User: A tyrosine sits among phenylalanines and arginines at a site on the endoribonuclease YbeY from Acidobacteriota. That is the target for a 93-residue minibinder.

Target sequence: MLLLNRQRTTRADWDLVRRFLRRLSAELAPSGFSVCLLSDRGIRRYNKQFRGVDQPTDVLSFPVGGPRTGKREYLGDILISVETARDNAGRFGLRLEEELQVLALHGVLHLLGYDHERDHGEMARLERRWTRRLGLPQSLTERARSSR

Starting binder: MLEFFLSSSLSKFVRLLLLIMSKILYRKYKGDPKLFEEVYEAFKNLVKQRMEEIIELIEKGDKEELKEAIKKFKKQFKLFFQLFLEDDEEEEE

This is the structural model for those sequences.
Amino acid sequence: MLLLNRQRTTRADWDLVRRFLRRLSAELAPSGFSVCLLSDRGIRRYNKQFRGVDQPTDVLSFPVGGPRTGKREYLGDILISVETARDNAGRFGLRLEEELQVLALHGVLHLLGYDHERDHGEMARLERRWTRRLGLPQSLTERARSSR
Amino acid sequence: MLEFFLSSSLSKFVRLLLLIMSKILYRKYKGDPKLFEEVYEAFKNLVKQRMEEIIELIEKGDKEELKEAIKKFKKQFKLFFQLFLEDDEEEEE
Repeated sequence: MLLLNRQRTTRADWDLVRRFLRRLSAELAPSGFSVCLLSDRGIRRYNKQFRGVDQPTDVLSFPVGGPRTGKREYLGDILISVETARDNAGRFGLRLEEELQVLALHGVLHLLGYDHERDHGEMARLERRWTRRLGLPQSLTERARSSR
Repeated sequence: MLEFFLSSSLSKFVRLLLLIMSKILYRKYKGDPKLFEEVYEAFKNLVKQRMEEIIELIEKGDKEELKEAIKKFKKQFKLFFQLFLEDDEEEEE
């Protein structure tokens, strides 16, 4: 697990976020992953480049994938806009660090290959289960904000 | 290895790629040795996973899947470069 903060627009308790990501890695994604913290402008570039949408978004996930028989020693990268996360936290009555944790869980499930559009509700069920297990306030899917 | 000639050439390419990238990453992250190690380990694992897939497809002889795996590697390498080696473009347009 790797946390890279590339933005200076918004402050948070990065040690708290890192501690959560270590727990998330150990319990759900031991193969490893990165979380890159960006501004709205920063993530907009990747959203345009890889999804064709020239707008900010809260989270993007880029799975590396593996061989068919394979060991997945690195799951991929999760990009989070801290500015969008801050705005979401305000809207849903969460602390910013709680919102970042919600987005990171969602991102990890995508890296593991779950896709709420094609999985007959499996991702939503897993997300709810892990939200409760990890002590998070609510899942991204439950907020009907998982369309990103 | 049954395909030791191709594997030997891929091995030399991979070693050179890892050497070059380690030097580039060291220059960027030398002020934070732990972060350097984490980023370089992520890169090594990315390359390992892509090369294992590519070797498997070479052995199967599936030309179209091999072309797609190479495209995937190039795309993932470009993303890695953008995330870990470029500066954030937030400062000015």

How does the binder sit on it?

Reply: Its second and third helices and acidic tail lie against the target, with the third helix beside that tyrosine, Tyr46. All structures and outcomes here come from computation, not from measurement. Replacements are always in the binder, and the partners they touch belong to the target. Each mutant is built on and compared with the reference, the best design so far.

User: In the binder's tail, Glu86 forms a salt bridge with target Arg45, and the Asp87 backbone hydrogen-bonds to Arg6. True or false: E86R+D87S binds less tightly than the starting design.

Reply: True, it is predicted to bind less tightly. Both new residues only graze Arg6. Removing acids and adding a positive charge probably suits this arginine-rich surface poorly.

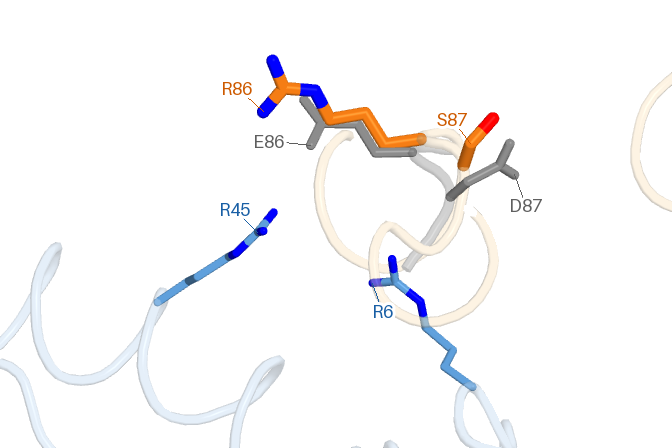
E86R+D87S near target Arg6 and Arg45, with old side chains gray, new ones orange and target residues blue. These views use one predicted model apiece and draw its polar contacts as dashes; the text counts only contacts that most of the models share.

User: Binder Arg50 hydrogen-bonds to the backbone of Val64 and Gly65, Glu56 has no steady partner, and Leu83 nestles among Cys36, Tyr46, Asp77 and Leu79. Judge R50K+E56D+L83D: does binding drop?

Reply: Yes, predicted binding drops sharply, and the binder cannot be placed reliably. A likely cause is forcing aspartate into a largely hydrophobic pocket beside target Asp77, though the other replacements may contribute.

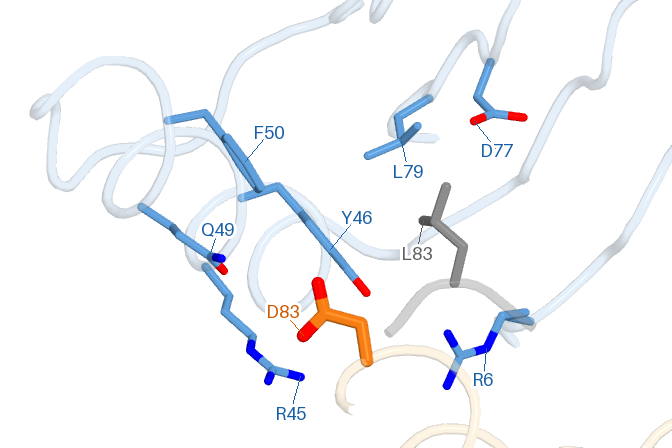
L83D, laid onto the earlier design's pose, near target Tyr46, Asp77 and Leu79.

User: Binder Glu53 has no steady contact, while Gln82, in the third helix, rests on Tyr46 and hydrogen-bonds to Gln49. Is E53A+Q82K tolerated without loss of affinity?

Reply: No, much of the predicted affinity is lost. Ala53 finds no partner. Lys82 keeps the glutamine's contacts but brings a positive charge close to target Arg45, so repulsion is plausible.

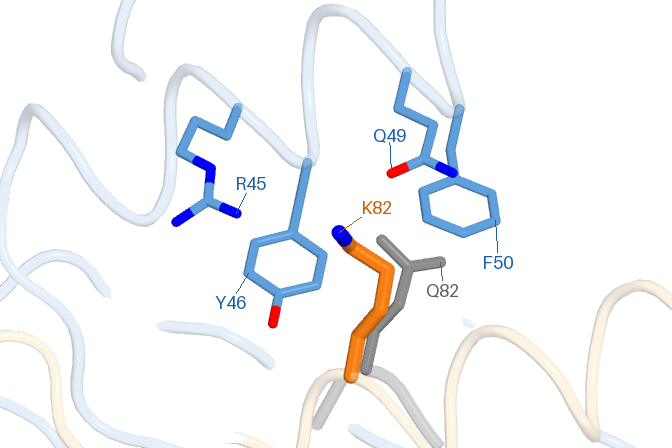
Q82K beside target Arg45, Tyr46 and Gln49.

User: In the same helix, Gln76 touches Val64 and hydrogen-bonds to its backbone, and Gln82 lies against Tyr46. Will Q76R+Q82M let the binder engage the target more strongly?

Reply: Yes, more strongly in the prediction, and this becomes the reference. Arg76 forms a salt bridge with Asp77 and hydrogen-bonds to the backbone of Phe62 and Pro63. Met82 gives up the bond to Gln49 but covers both Tyr46 and Phe50. Charge pairing and a flexible nonpolar chain against aromatic rings could each help.

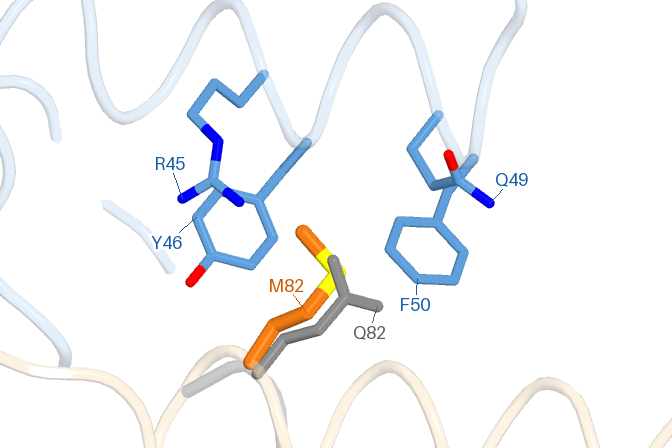
Q82M beside target Tyr46, Gln49 and Phe50.

User: Binder Leu83 fills the pocket by Cys36 and Tyr46, and the tail's Glu89 hydrogen-bonds to Arg6 and Ser39. Tell me whether L83W+E89Y gains or loses affinity.

Reply: It loses heavily in predicted affinity, with no dependable pose. Tryptophan may be too bulky for the pocket, though the tail changes too.

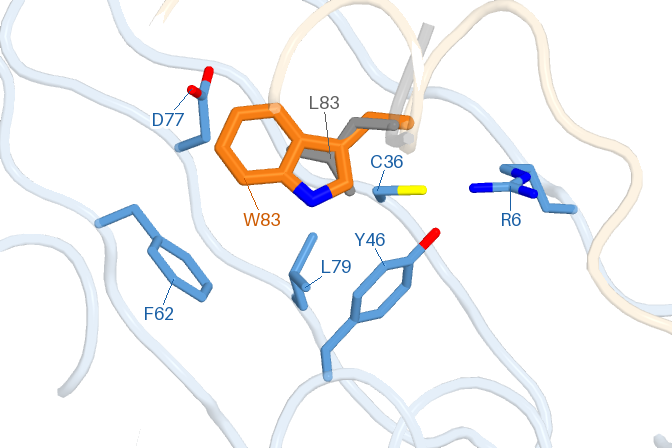
L83W among target Cys36, Tyr46, Asp77 and Leu79.

User: Binder Lys75 grazes Phe50, Phe84 rests on the strand residues Leu2 and Leu4, and the Asp87 backbone bonds to Arg6. True or false: K75Q+F84Y+D87P binds less tightly than the reference.

Reply: True, modelled binding is weaker. Gln75 and Pro87 preserve the old contacts, and Tyr84 adds hydrogen bonds to Ser34 and Asp77. Elsewhere, binder Ala42 leaves Tyr74 and Glu92 loses its salt bridge with Arg41. No single replacement can be blamed.

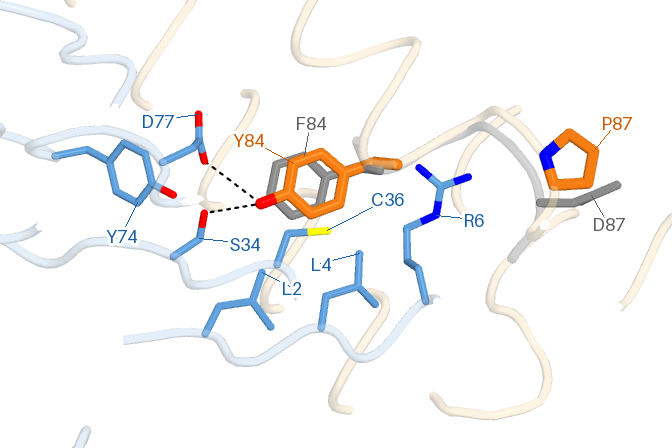
F84Y+D87P near target Leu2, Leu4, Arg6, Ser34 and Asp77.

User: Binder Leu79 sits against Tyr46, Phe50 and Phe62, while Glu86 pairs with Arg45. Judge L79R+E86L: does binding drop?

Reply: Yes, computed binding falls steeply and the pose becomes uncertain. Burying arginine in this aromatic cluster is probably costly, and the acid that paired with Arg45 is gone too.

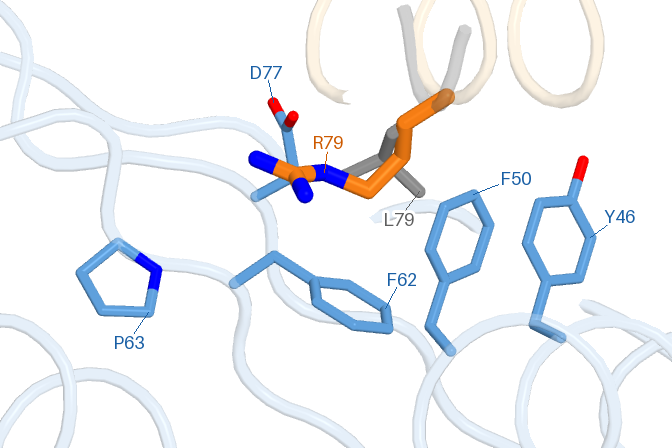
L79R among target Tyr46, Phe50 and Phe62.

User: Binder Phe84 lies on Leu2 and Leu4, Glu90 brushes Arg41, and Glu93 has no steady partner. Is F84Y+E90D+E93Q tolerated without loss of affinity?

Reply: No, predicted affinity is lost. Tyr84 again bonds to Ser34 and Asp77, Asp90 brushes Arg8, and Gln93 stays free. Binder Ala42 again leaves Tyr74, so the added hydroxyl may shift the binder slightly, although the tail also loses a negative charge.

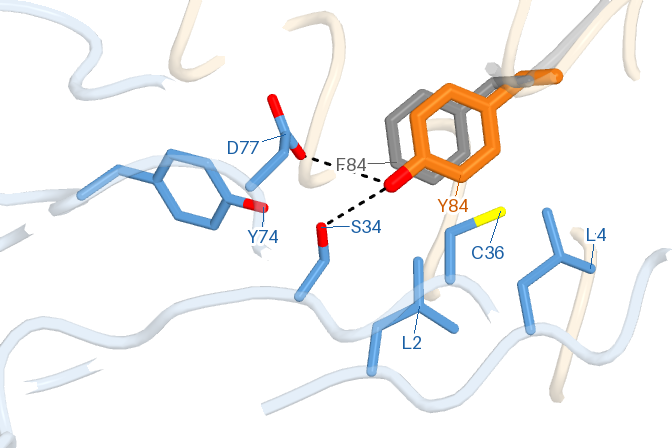
F84Y near target Leu2, Leu4, Ser34 and Asp77.

User: Binder Met82 covers Tyr46 and Phe50, with backbone hydrogen bonds to Arg6 and Tyr46, and Glu86 pairs with Arg45. Will M82I+E86F engage the target more strongly?

Reply: No, far less strongly, by prediction. Ile82 still touches Tyr46 but loses Phe50 and the backbone bonds, and Phe86 finds no partner. Shorter, branched isoleucine seems a poor substitute for methionine, though the lost salt bridge may add to the cost.

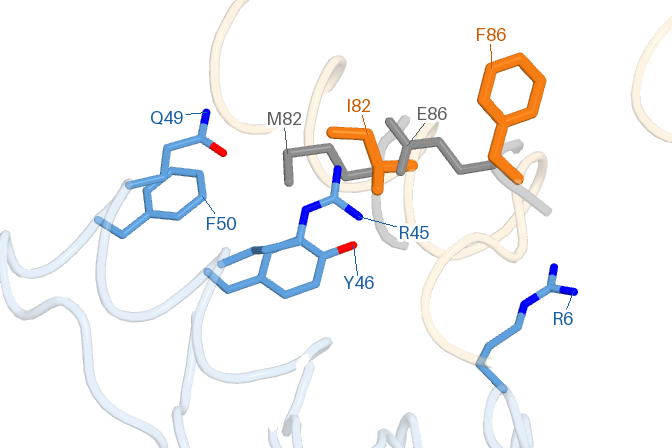
M82I+E86F near target Arg45, Tyr46 and Phe50.

User: Binder Lys75 skims Phe50, Leu83 occupies its pocket, and both Leu83 and Asp87 bond to Arg6 through their backbones. Tell me whether K75R+L83N+D87R gains or loses affinity.

Reply: It loses a great deal of predicted affinity. Arg75 and Arg87 keep the old contacts. Asn83 touches Cys36 and hydrogen-bonds to Tyr46, but loses Arg6, Asp77 and target Leu79. Together with the aspartate and tryptophan mutants, this suggests the pocket prefers a medium-sized nonpolar side chain, although none changes that position alone.

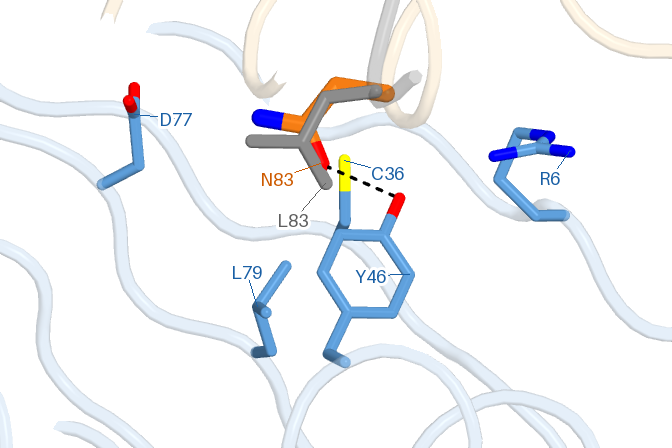
L83N among target Cys36, Tyr46, Asp77 and Leu79.

User: In the tail, Glu86 pairs with Arg45, and Glu89 contacts Arg6, Gln7 and Ser39. True or false: E86L+E89L binds less tightly than the reference.

Reply: False; predicted binding is roughly equal, and the reference stays. Neither leucine has a steady contact, but binder Asp87 takes over the Arg45 salt bridge and bonds to Tyr46. The tail seems able to substitute one acid for another. This also points to the replacements at 79 and 82 as the likelier causes of the earlier losses involving Glu86.

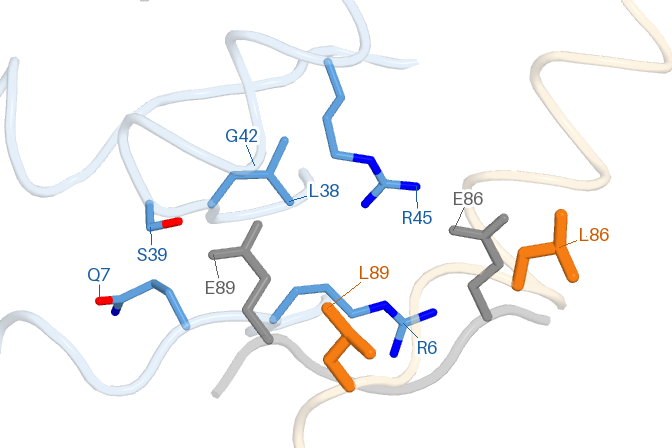
E86L+E89L near target Arg6, Ser39 and Arg45.

User: Binder Met1 has no steady contact, and Leu46, in the second helix, leans on Val64. Judge M1Y+L46F: does binding drop?

Reply: No, it holds steady in the prediction, leaving the reference unchanged. Tyr1 finds no partner and Phe46 only skims Val64, so the rings appear to add little. Binder Arg76 loses its bonds to the Phe62 and Pro63 backbone, suggesting those are dispensable.

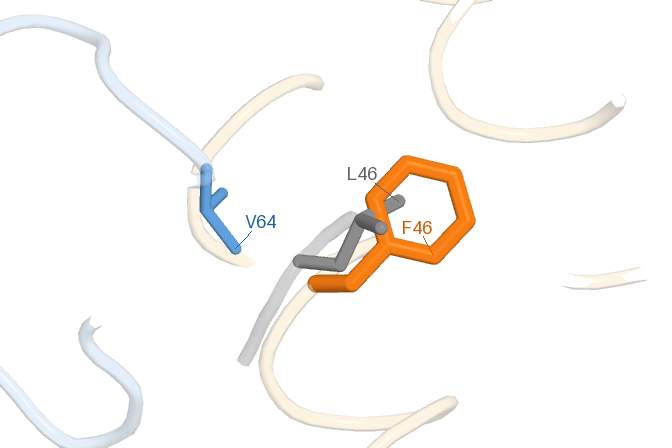
L46F beside target Val64.

User: Binder Phe73, in the third helix, has no steady target contact, Asp88 forms a salt bridge with Arg6, and Glu90 brushes Arg41. Is F73L+D88S+E90D tolerated without loss of affinity?

Reply: Yes, predicted affinity even improves, making this the reference. Leu73 stays off the target and Ser88 only grazes Arg6, but Asp90 forms a salt bridge with Arg8. Binder Gln49 also gains contacts with Gly65 and Arg72. The Arg8 pairing may help, yet E90D appeared in a weaker mutant without forming it, so the credit cannot go to that replacement alone.

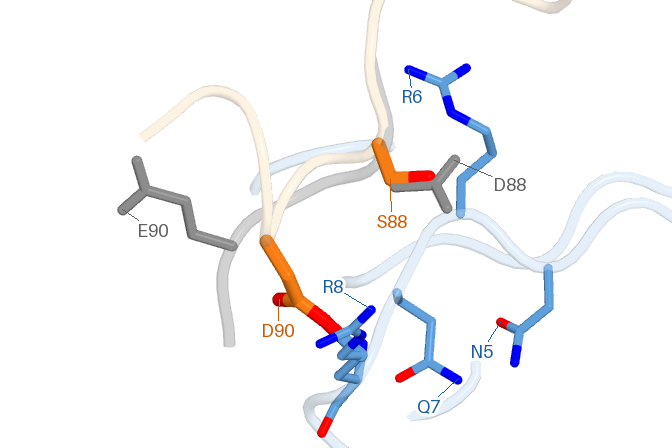
D88S+E90D near target Arg6 and Arg8.

User: Binder Arg76 touches Val64 and pairs with Asp77, while Phe84 covers Leu2, Leu4 and Cys36. Will R76K+F84D engage the target more strongly?

Reply: No, modelled binding is much weaker, with no trustworthy pose. Lysine keeps the positive charge, so the likelier cause is exchanging a ring for a small acid on a hydrophobic patch near target Asp77.

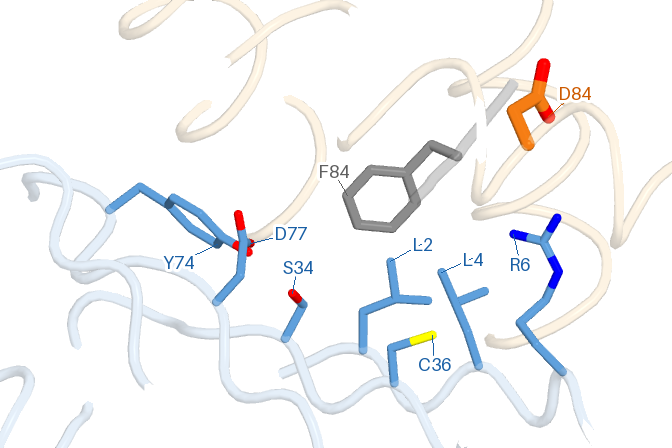
F84D near target Leu2, Leu4, Cys36 and Asp77.

User: Binder Ala42, in the second helix, touches Tyr74, and Phe84 covers that same hydrophobic patch. Tell me whether A42I+F84Y gains or loses affinity.

Reply: Neither; predicted affinity is about unchanged, and the reference stands. Ile42 holds Tyr74, while Tyr84 bonds to Ser34 and Asp77 but leaves Leu2. Tyrosine can evidently fit here, but no mutant carrying it improves, perhaps because its hydrogen bonds only repay the cost of burying a hydroxyl.

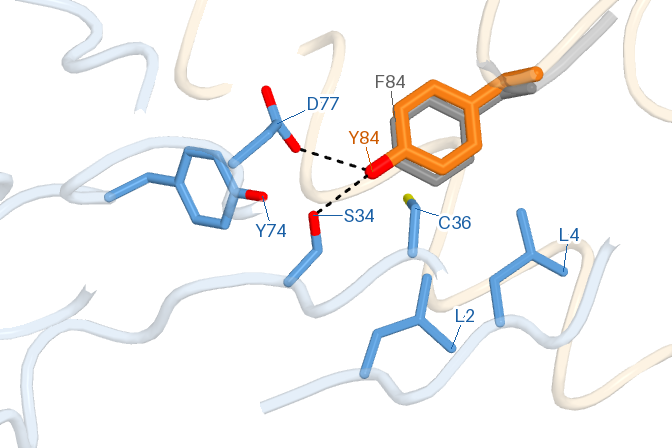
F84Y near target Leu4, Ser34, Cys36 and Asp77.

User: Binder Glu52 touches Pro67, Arg76 pairs with Asp77, and Glu93 pairs with Arg41. True or false: E52D+R76Y+E93I binds less tightly than the reference.

Reply: True, it is expected to bind less tightly. Asp52 loses Pro67, Tyr76 lies along Phe62, Pro63 and Val64, and Ile93 touches Arg8. The new packing apparently does not make up for the lost salt bridges.

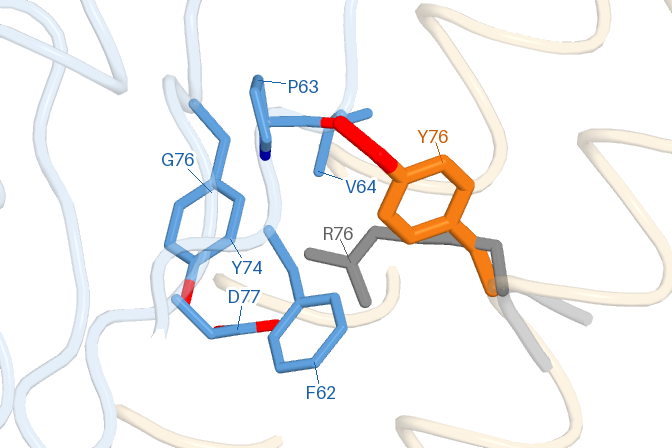
R76Y near target Phe62, Pro63, Val64 and Asp77.

User: Binder Arg50 rests on Val64 and bonds to its backbone, Ser88 grazes Arg6, and Asp90 pairs with Arg8. Judge R50N+S88Q+D90W: does binding drop?

Reply: Yes, it drops in the prediction. Asn50 keeps the hydrogen bond but not the packing, Gln88 touches Arg6, and Trp90 lies against Arg6 and Arg8. Losing the Arg8 salt bridge and loosening the hold on Val64 could both matter.

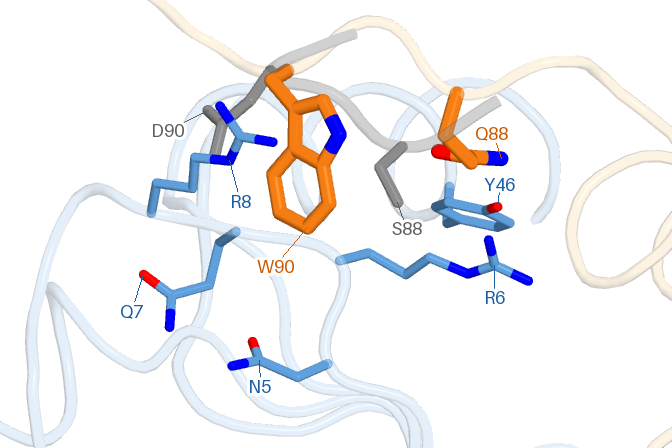
S88Q+D90W near target Arg6 and Arg8.

User: In the second helix, Glu38 touches Leu2, and Glu53 touches Gly66 and Pro67. Is E38K+E53Y tolerated without loss of affinity?

Reply: No, computed affinity is lost. Lys38 keeps Leu2 and bonds to the target's Met1 backbone, while Tyr53 keeps only Pro67. Binder Glu52 slips off Pro67, and Gln49 loses its bond to Glu73. A disturbed fit along that target loop is possible, but the contacts do not settle the cause.

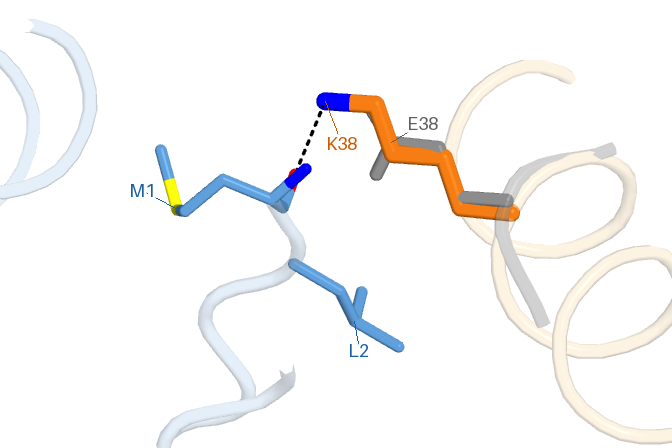
E38K beside target Met1 and Leu2.

User: Which design comes out best, and what does this target want from a binder?

Reply: The best carries Q76R+Q82M and F73L+D88S+E90D. It is predicted to bind better than the start, with a confidently modelled interface.

Final binder: MLEFFLSSSLSKFVRLLLLIMSKILYRKYKGDPKLFEEVYEAFKNLVKQRMEEIIELIEKGDKEELKEAIKKLKKRFKLFFMLFLEDSEDEEE

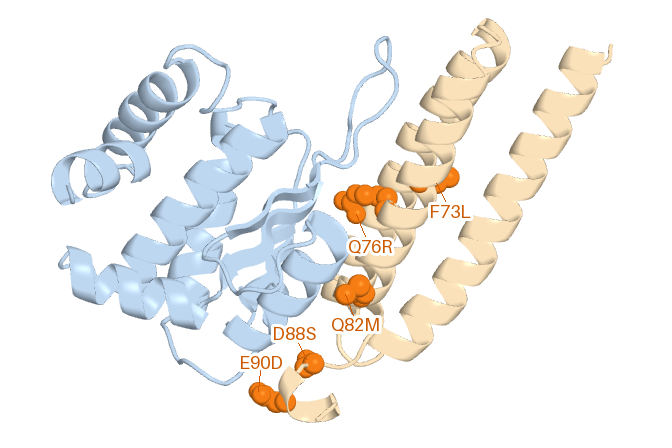
The final complex, with the target pale blue, the binder pale orange and side chains that differ from the start as orange spheres.

Although the replacements all come in groups, the predictions favor a nonpolar face on the binder's third helix: Leu79 and flexible Met82 against target Tyr46 and Phe50, medium-sized Leu83 in the Cys36 pocket, and aromatic Phe84 over Leu2 and Leu4. Beside that face, they favor Arg76 pairing with target Asp77, and binder Gln49 and Arg50 bonding to the backbone of the loop from Val64 to Tyr74. They also favor an acidic tail facing target Arg8, Arg41 and Arg45, with some freedom in which acid does the pairing.

They disfavor charges at binder positions 79, 82, 83 and 84, polar or oversized side chains at 83, isoleucine at 82, and arginines in place of the tail's acids. Extra rings at the edges bring no predicted gain.